Shaping a nanobody against an AsnC family regulator

The target, an AsnC family transcriptional regulator from Variovorax: MSTDALAFCLDLGRAHASLTLKLDDDLGAFHGLNFADFTLLYMLLRAEQGRMPMVELARTLGLSMSALIRKMVLLEKTGLAERVEGSGNDTRRHAALRSGGRQLVRDAVTTVEAHCKEAVRCVDQRQLADAHELLRAL

The starting nanobody, numbered sequentially along its chain: EVQLVESGGGLVQAGGSLRLSCVASGITLSRQANAWYRQPPGNERDWVATIIRRNPYYADSVKGRFTVSRDNAKNTLYLQMNSLEPEDTATYYCWDNKYDIWGQGTLVTVSS

Backbone model:
């Protein structure tokens, strides 16, 4: 019996929305962030030299370029991130993390990790690893 | 009407101190990201400091010398500037994230 792809996609959507609601509450209360912006900033924190091409960041986050630009405009005004020119032979615009943004993300990681651990506390490690590999393939 | 009004600018000698204020009306600052920017003569606006909730963040050029704070009872954002240098000469602006608005600015001149 094959797994119903529609049911899977709907469940994925519900699980994401449920986790996001909880994360947005705590990120908002303690750090003034939502989870989508935390994810963007976290990708930059982990990126080589704290920067990524905008096109790569949009693809990784699952955003249109216009949606990413709107987020960056607000993040730039807070002083957390900026858009910069590429270096060397790379002519693409990059998103880069400012020092304030690095500090904010480092402060917020503990909050996010605590919720993530709670969210999966009843999932055995084998199932979690299989699900992680599945999500990476989508 | 939502507005932000900066004050506290003026002329000060290098090494001196000033405290800038930004009074908000029509909004409550207590839960918003608020920032200070500065525009040196003939240059672009540069980010100075941001306060989000109770947590401050600073540009490297001002860290250790400037302190951003917010008084919720007075609905006012502050920038305490110590050890001022001629390079700190600029018009200082406050900004509110929720409404994406700026104040009109207050001029700080640091003489050597």
């Amino acid at each position: 019996m094959s797994t119903d792809a529609l049911a899977f996609c709907l469940d994925l959507g519900r699980a994401h929305a449920s986790l996001t609601l909880k994360l947005d509450d705590d990120l908002g209360a303690f750090h003034g962030l939502n989870f989508a912006d935390f994810t963007l900033l976290y990708m930059l924190l982990r990126a080589e030299q704290g920067r990524m091409p905008m096109v790569e960041l949009a693809r990784t986050l699952g955003l249109s370029m216009s949606a990413l630009i709107r987020k960056m405009v607000l993040l730039e005004k807070t002083g957390l991130a900026e858009r910069v020119e590429g270096s060397g032979n790379d002519t693409r615009r990059h998103a880069a993390l400012r020092s304030g943004g690095r500090q904010l993300v480092r402060d917020a990681v503990t909050t996010v990790e605590a919720h993530c651990k709670e969210a999966v506390r009843c999932v055995d490690q084998r199932q979690l690893a299989d699900a992680h590999e599945l999500l990476r393939a989508l | 009407e939502v507005q932000l009004v900066e004050s506290g600018g003026g002329l000060v000698q290098a090494g001196g101190s000033l405290r800038l204020s930004c009074v908000a009306s029509g909004i409550t600052l207590s839960r918003q990201a608020n920032a200070w920017y500065r525009q040196p003569p003939g240059n672009e606006r540069d980010w100075v400091a941001t306060i989000i909730r109770r947590n401050p963040y600073y540009a490297d050029s001002v860290k250790g010398r400037f302190t951003v704070s917010r008084d919720n009872a007075k609905n006012t954002l502050y920038l305490q500037m110590n050890s001022l240098e001629p390079e700190d000469t600029a018009t200082y602006y406050c900004w509110d994230n929720k409404y994406d608005i700026w104040g009109q600015g207050t001029l700080v001149t640091v003489s050597s």

The site takes in the target's helical stretches around Ala29, Lys77 and Gly100, along with loop residues such as Gly32 and Gly79. The binder meets it with CDR2, CDR3 and framework residues including Tyr37 and Trp47. Every structure and outcome here is a computer prediction, and none is measured. Each step applies swaps to the incumbent, the best design so far.

What does R54E+N97Y do, when the binder's Arg54 in CDR2 has no steady contact and its Asn97 in CDR3 only grazes target Leu74? The design ranks better and becomes the incumbent. Tyr97 hydrogen bonds to target Asp37 and packs against Leu74 and Thr78, while Glu54 makes no lasting contact. Elsewhere, binder Arg31 gains a contact with target Ala29, and binder Asp60 loses its hydrogen bond to target Ser99. The tyrosine, offering both a ring and a hydroxyl, is the likelier contributor, though the swaps are not tested apart.

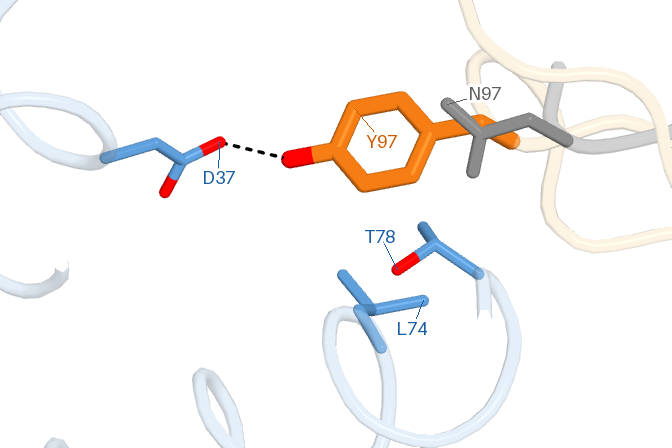
N97Y beside target Asp37, Leu74 and Thr78, with the old side chain gray, the new one orange and target residues blue. These views use one predicted model apiece and draw its polar contacts as dashes; the text follows the consensus of the predictions, so the two can differ.

How does R31N+I52F fare, given that binder Arg31 in CDR1 rests on target Ala29 and binder Ile52 in CDR2 on target Gly32? It ranks far worse, and the model finds no convincing way to dock it. Asparagine may lack arginine's reach, or phenylalanine may be too bulky so near the target's backbone.

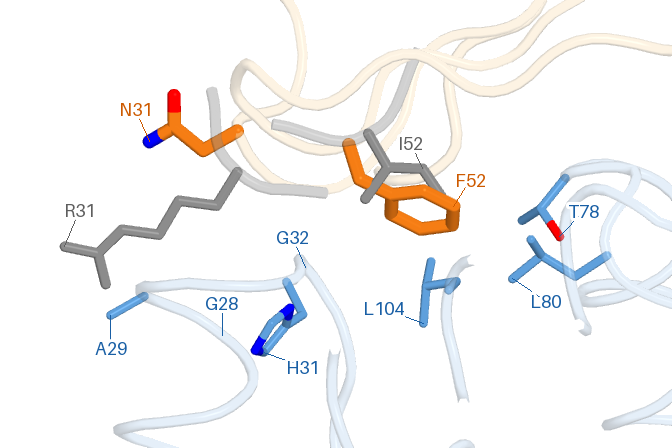
I52F and R31N near target Ala29, His31 and Gly32.

What about R31F+D100V, which again replaces the arginine on target Ala29, along with the CDR3 Asp100 that touches target Leu74 and forms a salt bridge with Lys77? This ranks far lower, with no reliable pose. Valine cannot pair with lysine's positive charge, a plausible cause, although the loss of Arg31 may matter too.

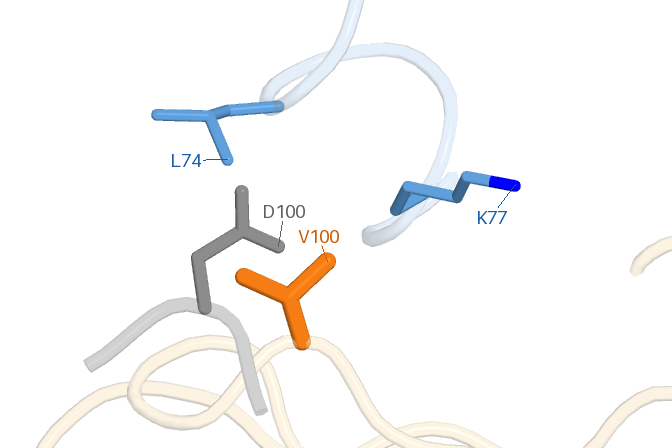
D100V beside target Leu74 and Lys77.

Next comes R53Q+Y97F. Binder Arg53 in CDR2 hydrogen bonds to the backbone of target Ala29 and packs on Ala29 and Phe30, while Tyr97 lies against target Asp37, Leu74 and Thr78. Which way does the ranking go? The design ranks worse. Gln53 bonds to the backbone of target Gly28 and leans on His31, and binder Arg31 and Ala33 lose their packing. Phe97 keeps Leu74 and Thr78 but has no hydroxyl for Asp37, which may explain the drop.

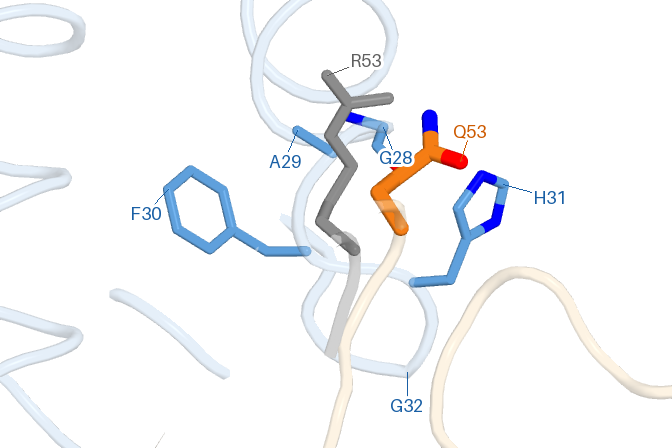
R53Q among target Gly28, Ala29, Phe30 and His31.

Where does Q32M+K98R land, with binder Gln32 in CDR1 just brushing target Gly32 and binder Lys98 in CDR3 holding no steady contact? It ranks about the same, so the incumbent stays. Met32 packs against target Gly32 and Leu33, and Arg98 finds no partner. Binder Trp95 gains target Leu74 as Trp47 loses Thr78, so gains and losses may cancel.

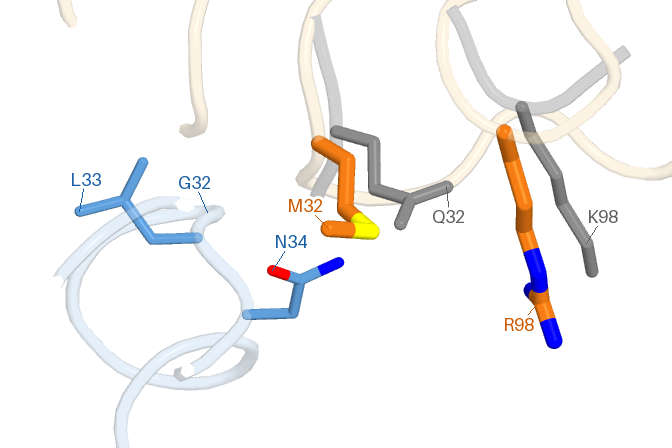
Q32M and K98R, with target Gly32, Leu33 and Asn34.

What follows from I52R+Y57F, when binder Ile52 sits on target Gly32 and Tyr57, also in CDR2, on target Leu80 and Gly100? The pair ranks far worse and cannot be placed with confidence. A long, charged arginine probably suits this close, nonpolar contact poorly, though the effect of Phe57 cannot be separated out.

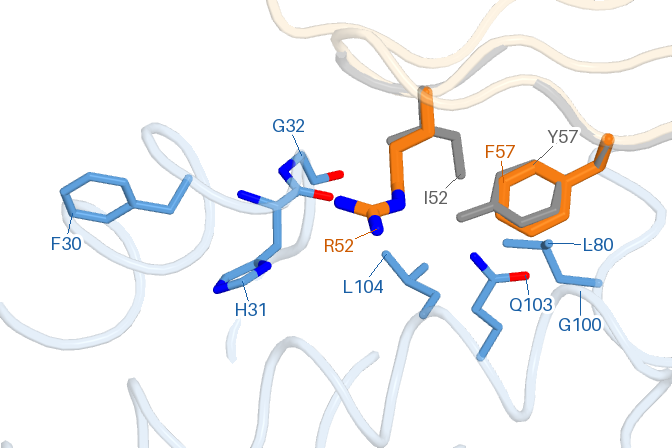
I52R and Y57F, overlaid on the incumbent's pose, near target Gly32, Leu80 and Gly100.

How about Y97L+D100H, replacing the binder's tyrosine on target Asp37, Leu74 and Thr78 and its aspartate paired with Lys77? The result ranks far lower, and its placement is uncertain. Leucine cannot hydrogen bond to Asp37 and histidine offers Lys77 no negative charge, so CDR3 probably loses its polar anchors.

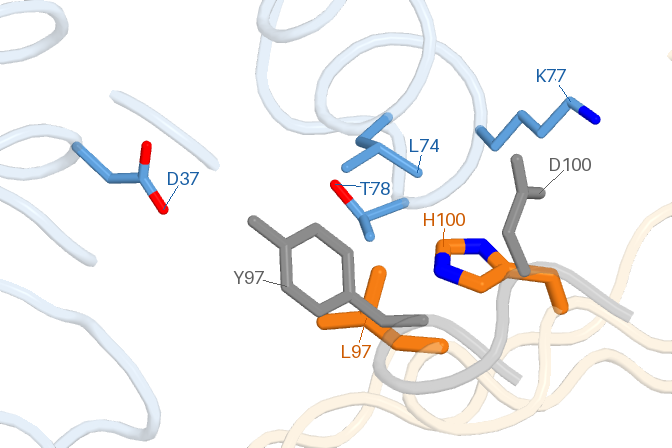
Y97L and D100H with target Asp37, Leu74, Lys77 and Thr78.

What does A33T+Y57D bring, where binder Ala33 in CDR1 lies against target Thr78 and Tyr57 covers target Leu80 and Gly100? It ranks far worse, without a dependable pose. Threonine may crowd a space that fits alanine, or aspartate may put a charge on a largely nonpolar patch.

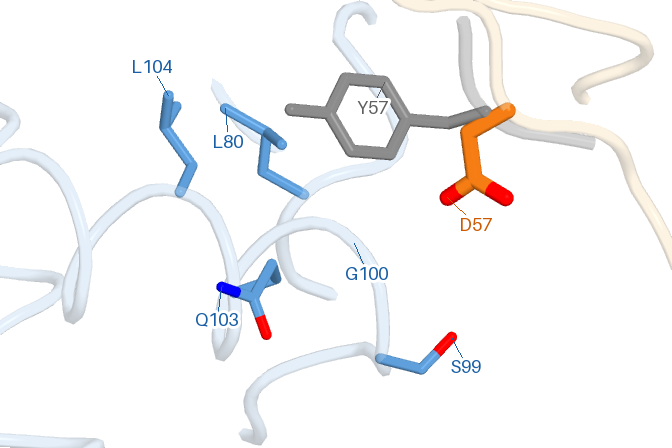
Y57D near target Leu80, Gly100 and Leu104.

Now consider R31S+T50Q. Binder Arg31 touches target Ala29, and Thr50 in CDR2 both packs on target Thr78 and hydrogen bonds to its backbone. What happens? The design ranks far lower, and no trustworthy complex emerges. Glutamine can form hydrogen bonds but may be too long for this spot, and serine gives up the reach of Arg31.

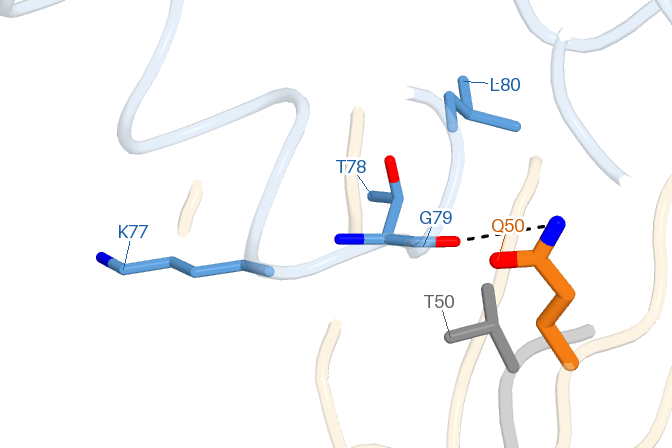
T50Q beside target Lys77, Thr78 and Gly79.

Where does T50D+Y97F leave things, altering the threonine bonded to the target's Thr78 backbone and the tyrosine bonded to its Asp37? It ranks far worse, with no credible pose. Phe97 still allowed docking when paired with Gln53, so suspicion falls on Asp50. If the threonine donates its hydrogen bond to a backbone carbonyl, a carboxylate cannot stand in for it.

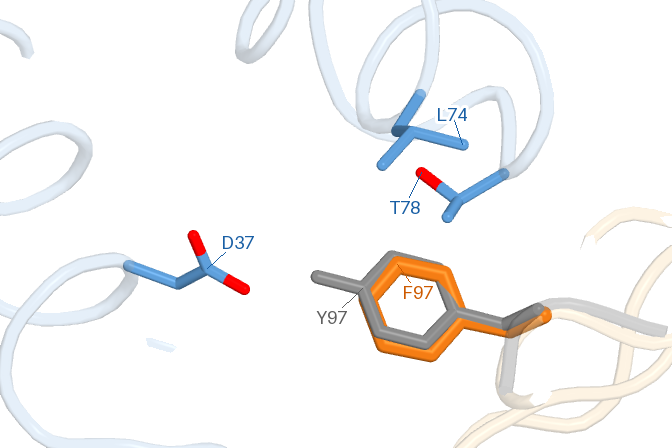
Y97F, overlaid on the incumbent's pose, with target Asp37, Leu74 and Thr78.

And T50E+D100G, which replaces the binder's Thr50 on target Thr78 and its Asp100 on Leu74 and Lys77? This ranks far lower and yields no clear binding mode. Glutamate brings length and charge to a close backbone contact, while glycine cannot make the salt bridge. Either could be responsible.

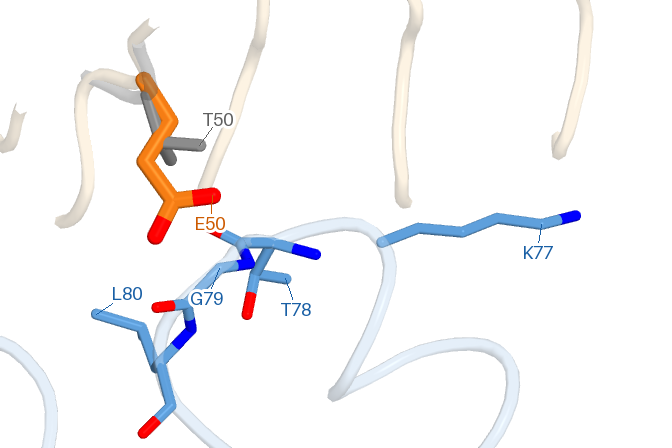
T50E, overlaid on the incumbent's pose, near target Lys77, Thr78 and Gly79.

What comes of Q32M+N55V, with binder Gln32 skimming target Gly32 and Asn55 in CDR2 making no steady contact in the incumbent? The design ranks better and takes over as incumbent. Met32 again packs on target Gly32 and Leu33, and binder Trp95 again reaches Leu74, while Arg53 loses its packing on Ala29. Val55 has no lasting contact. Since Met32 brought no gain alongside Arg98, the partner swap seems to matter, but the contacts do not show why.

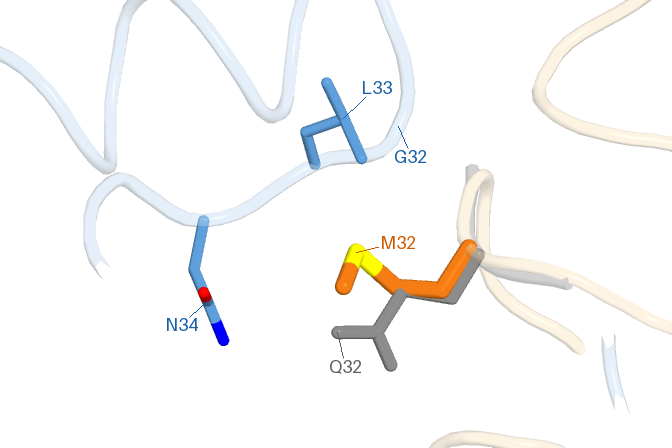
Q32M beside target Gly32, Leu33 and Asn34.

How does R53A+Y57I compare, when binder Arg53 bonds to the target's Ala29 backbone and touches Phe30, and Tyr57 lies on target Leu80 and Gly100? It ranks far better, and both swaps are carried forward. Ala53 packs on target His31, and Ile57 keeps Gly100. Binder Trp47 gains target Arg98, Ile52 trades Leu80 for Leu104, and Trp95 lets go of Leu74. Smaller nonpolar side chains may let CDR2 settle more comfortably, though neither swap can take the credit alone.

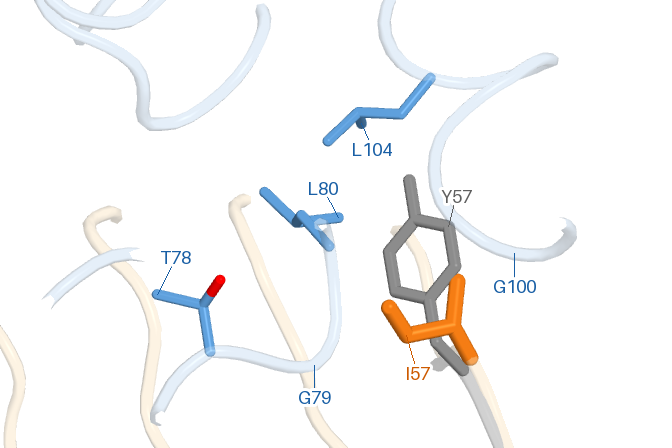
Y57I near target Leu80, Gly100 and Leu104.

What does T50D+I57V do to a binder whose Thr50 holds the target's Thr78 backbone and whose Ile57 rests on Gly100? It ranks far worse, and the docking becomes unreliable. Valine is only a carbon shorter than isoleucine, and every earlier design that replaced Thr50 also fell, so aspartate is the stronger suspect.

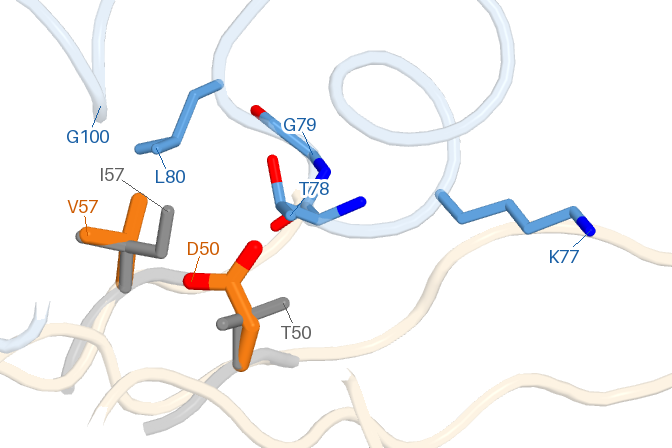
T50D and I57V, overlaid on the incumbent's pose, with target Thr78, Gly79 and Gly100.

How does I52L+D100S turn out, with binder Ile52 now nestled against target Gly32, Leu33 and Leu104, and Asp100 still on Leu74 and Lys77? It ranks far lower, with no settled pose. Serine's lack of charge fits the earlier results at position 100, although leucine's different branching may also spoil the fit.

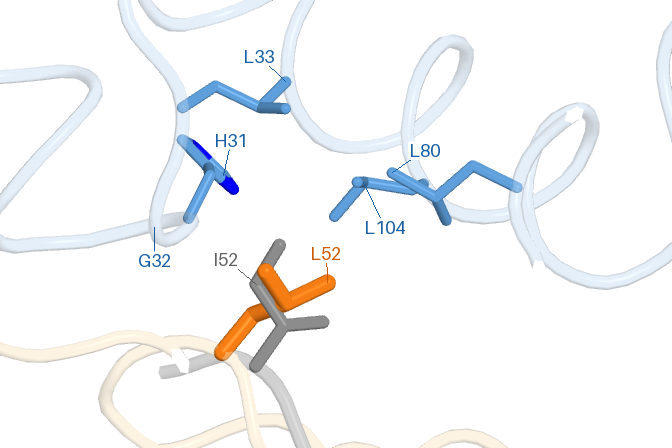
I52L among target Gly32, Leu33 and Leu104.

The best design overall carries Q32M+R53A+R54E+N55V+Y57I+N97Y. It ranks far better than the start, and its predicted interface is confident.

Its sequence: EVQLVESGGGLVQAGGSLRLSCVASGITLSRMANAWYRQPPGNERDWVATIIAEVPIYADSVKGRFTVSRDNAKNTLYLQMNSLEPEDTATYYCWDYKYDIWGQGTLVTVSS

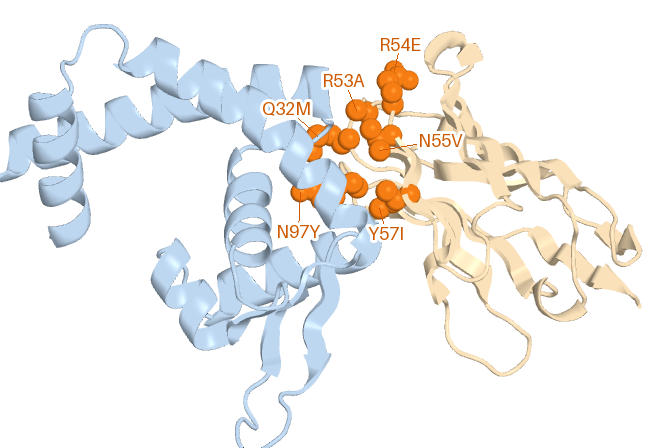
The whole final complex, with the target pale blue, the binder pale orange and side chains that differ from the start as orange spheres.

The predictions favor a binder anchored on the target's stretch from Leu74 to Gly79. On the binder, that means a negative Asp100 for target Lys77, a short hydroxyl-bearing Thr50 for the Thr78 backbone, and Tyr97, whose ring covers Leu74 and Thr78 while its hydroxyl reaches Asp37. Binder Tyr37 bonds to the backbone of target Glu76 and Lys77, and Trp47, Trp95 and Trp102 add packing, though none of these was varied.

Around this anchor the predictions favor small to medium nonpolar side chains: binder Met32 and Ile52 on target Gly32 and Leu33, Ala33 on Thr78, Ala53 on His31 and Ile57 on Gly100. Binder Arg31, which ends up bonded to the target's Ala29 backbone, appears worth keeping. They disfavor longer or acidic residues at binder position 50, losing the charge at 100 or the hydroxyl at 97, replacing Ile52, and an acid at 57. Because every swap came with a partner, each of these preferences remains an inference.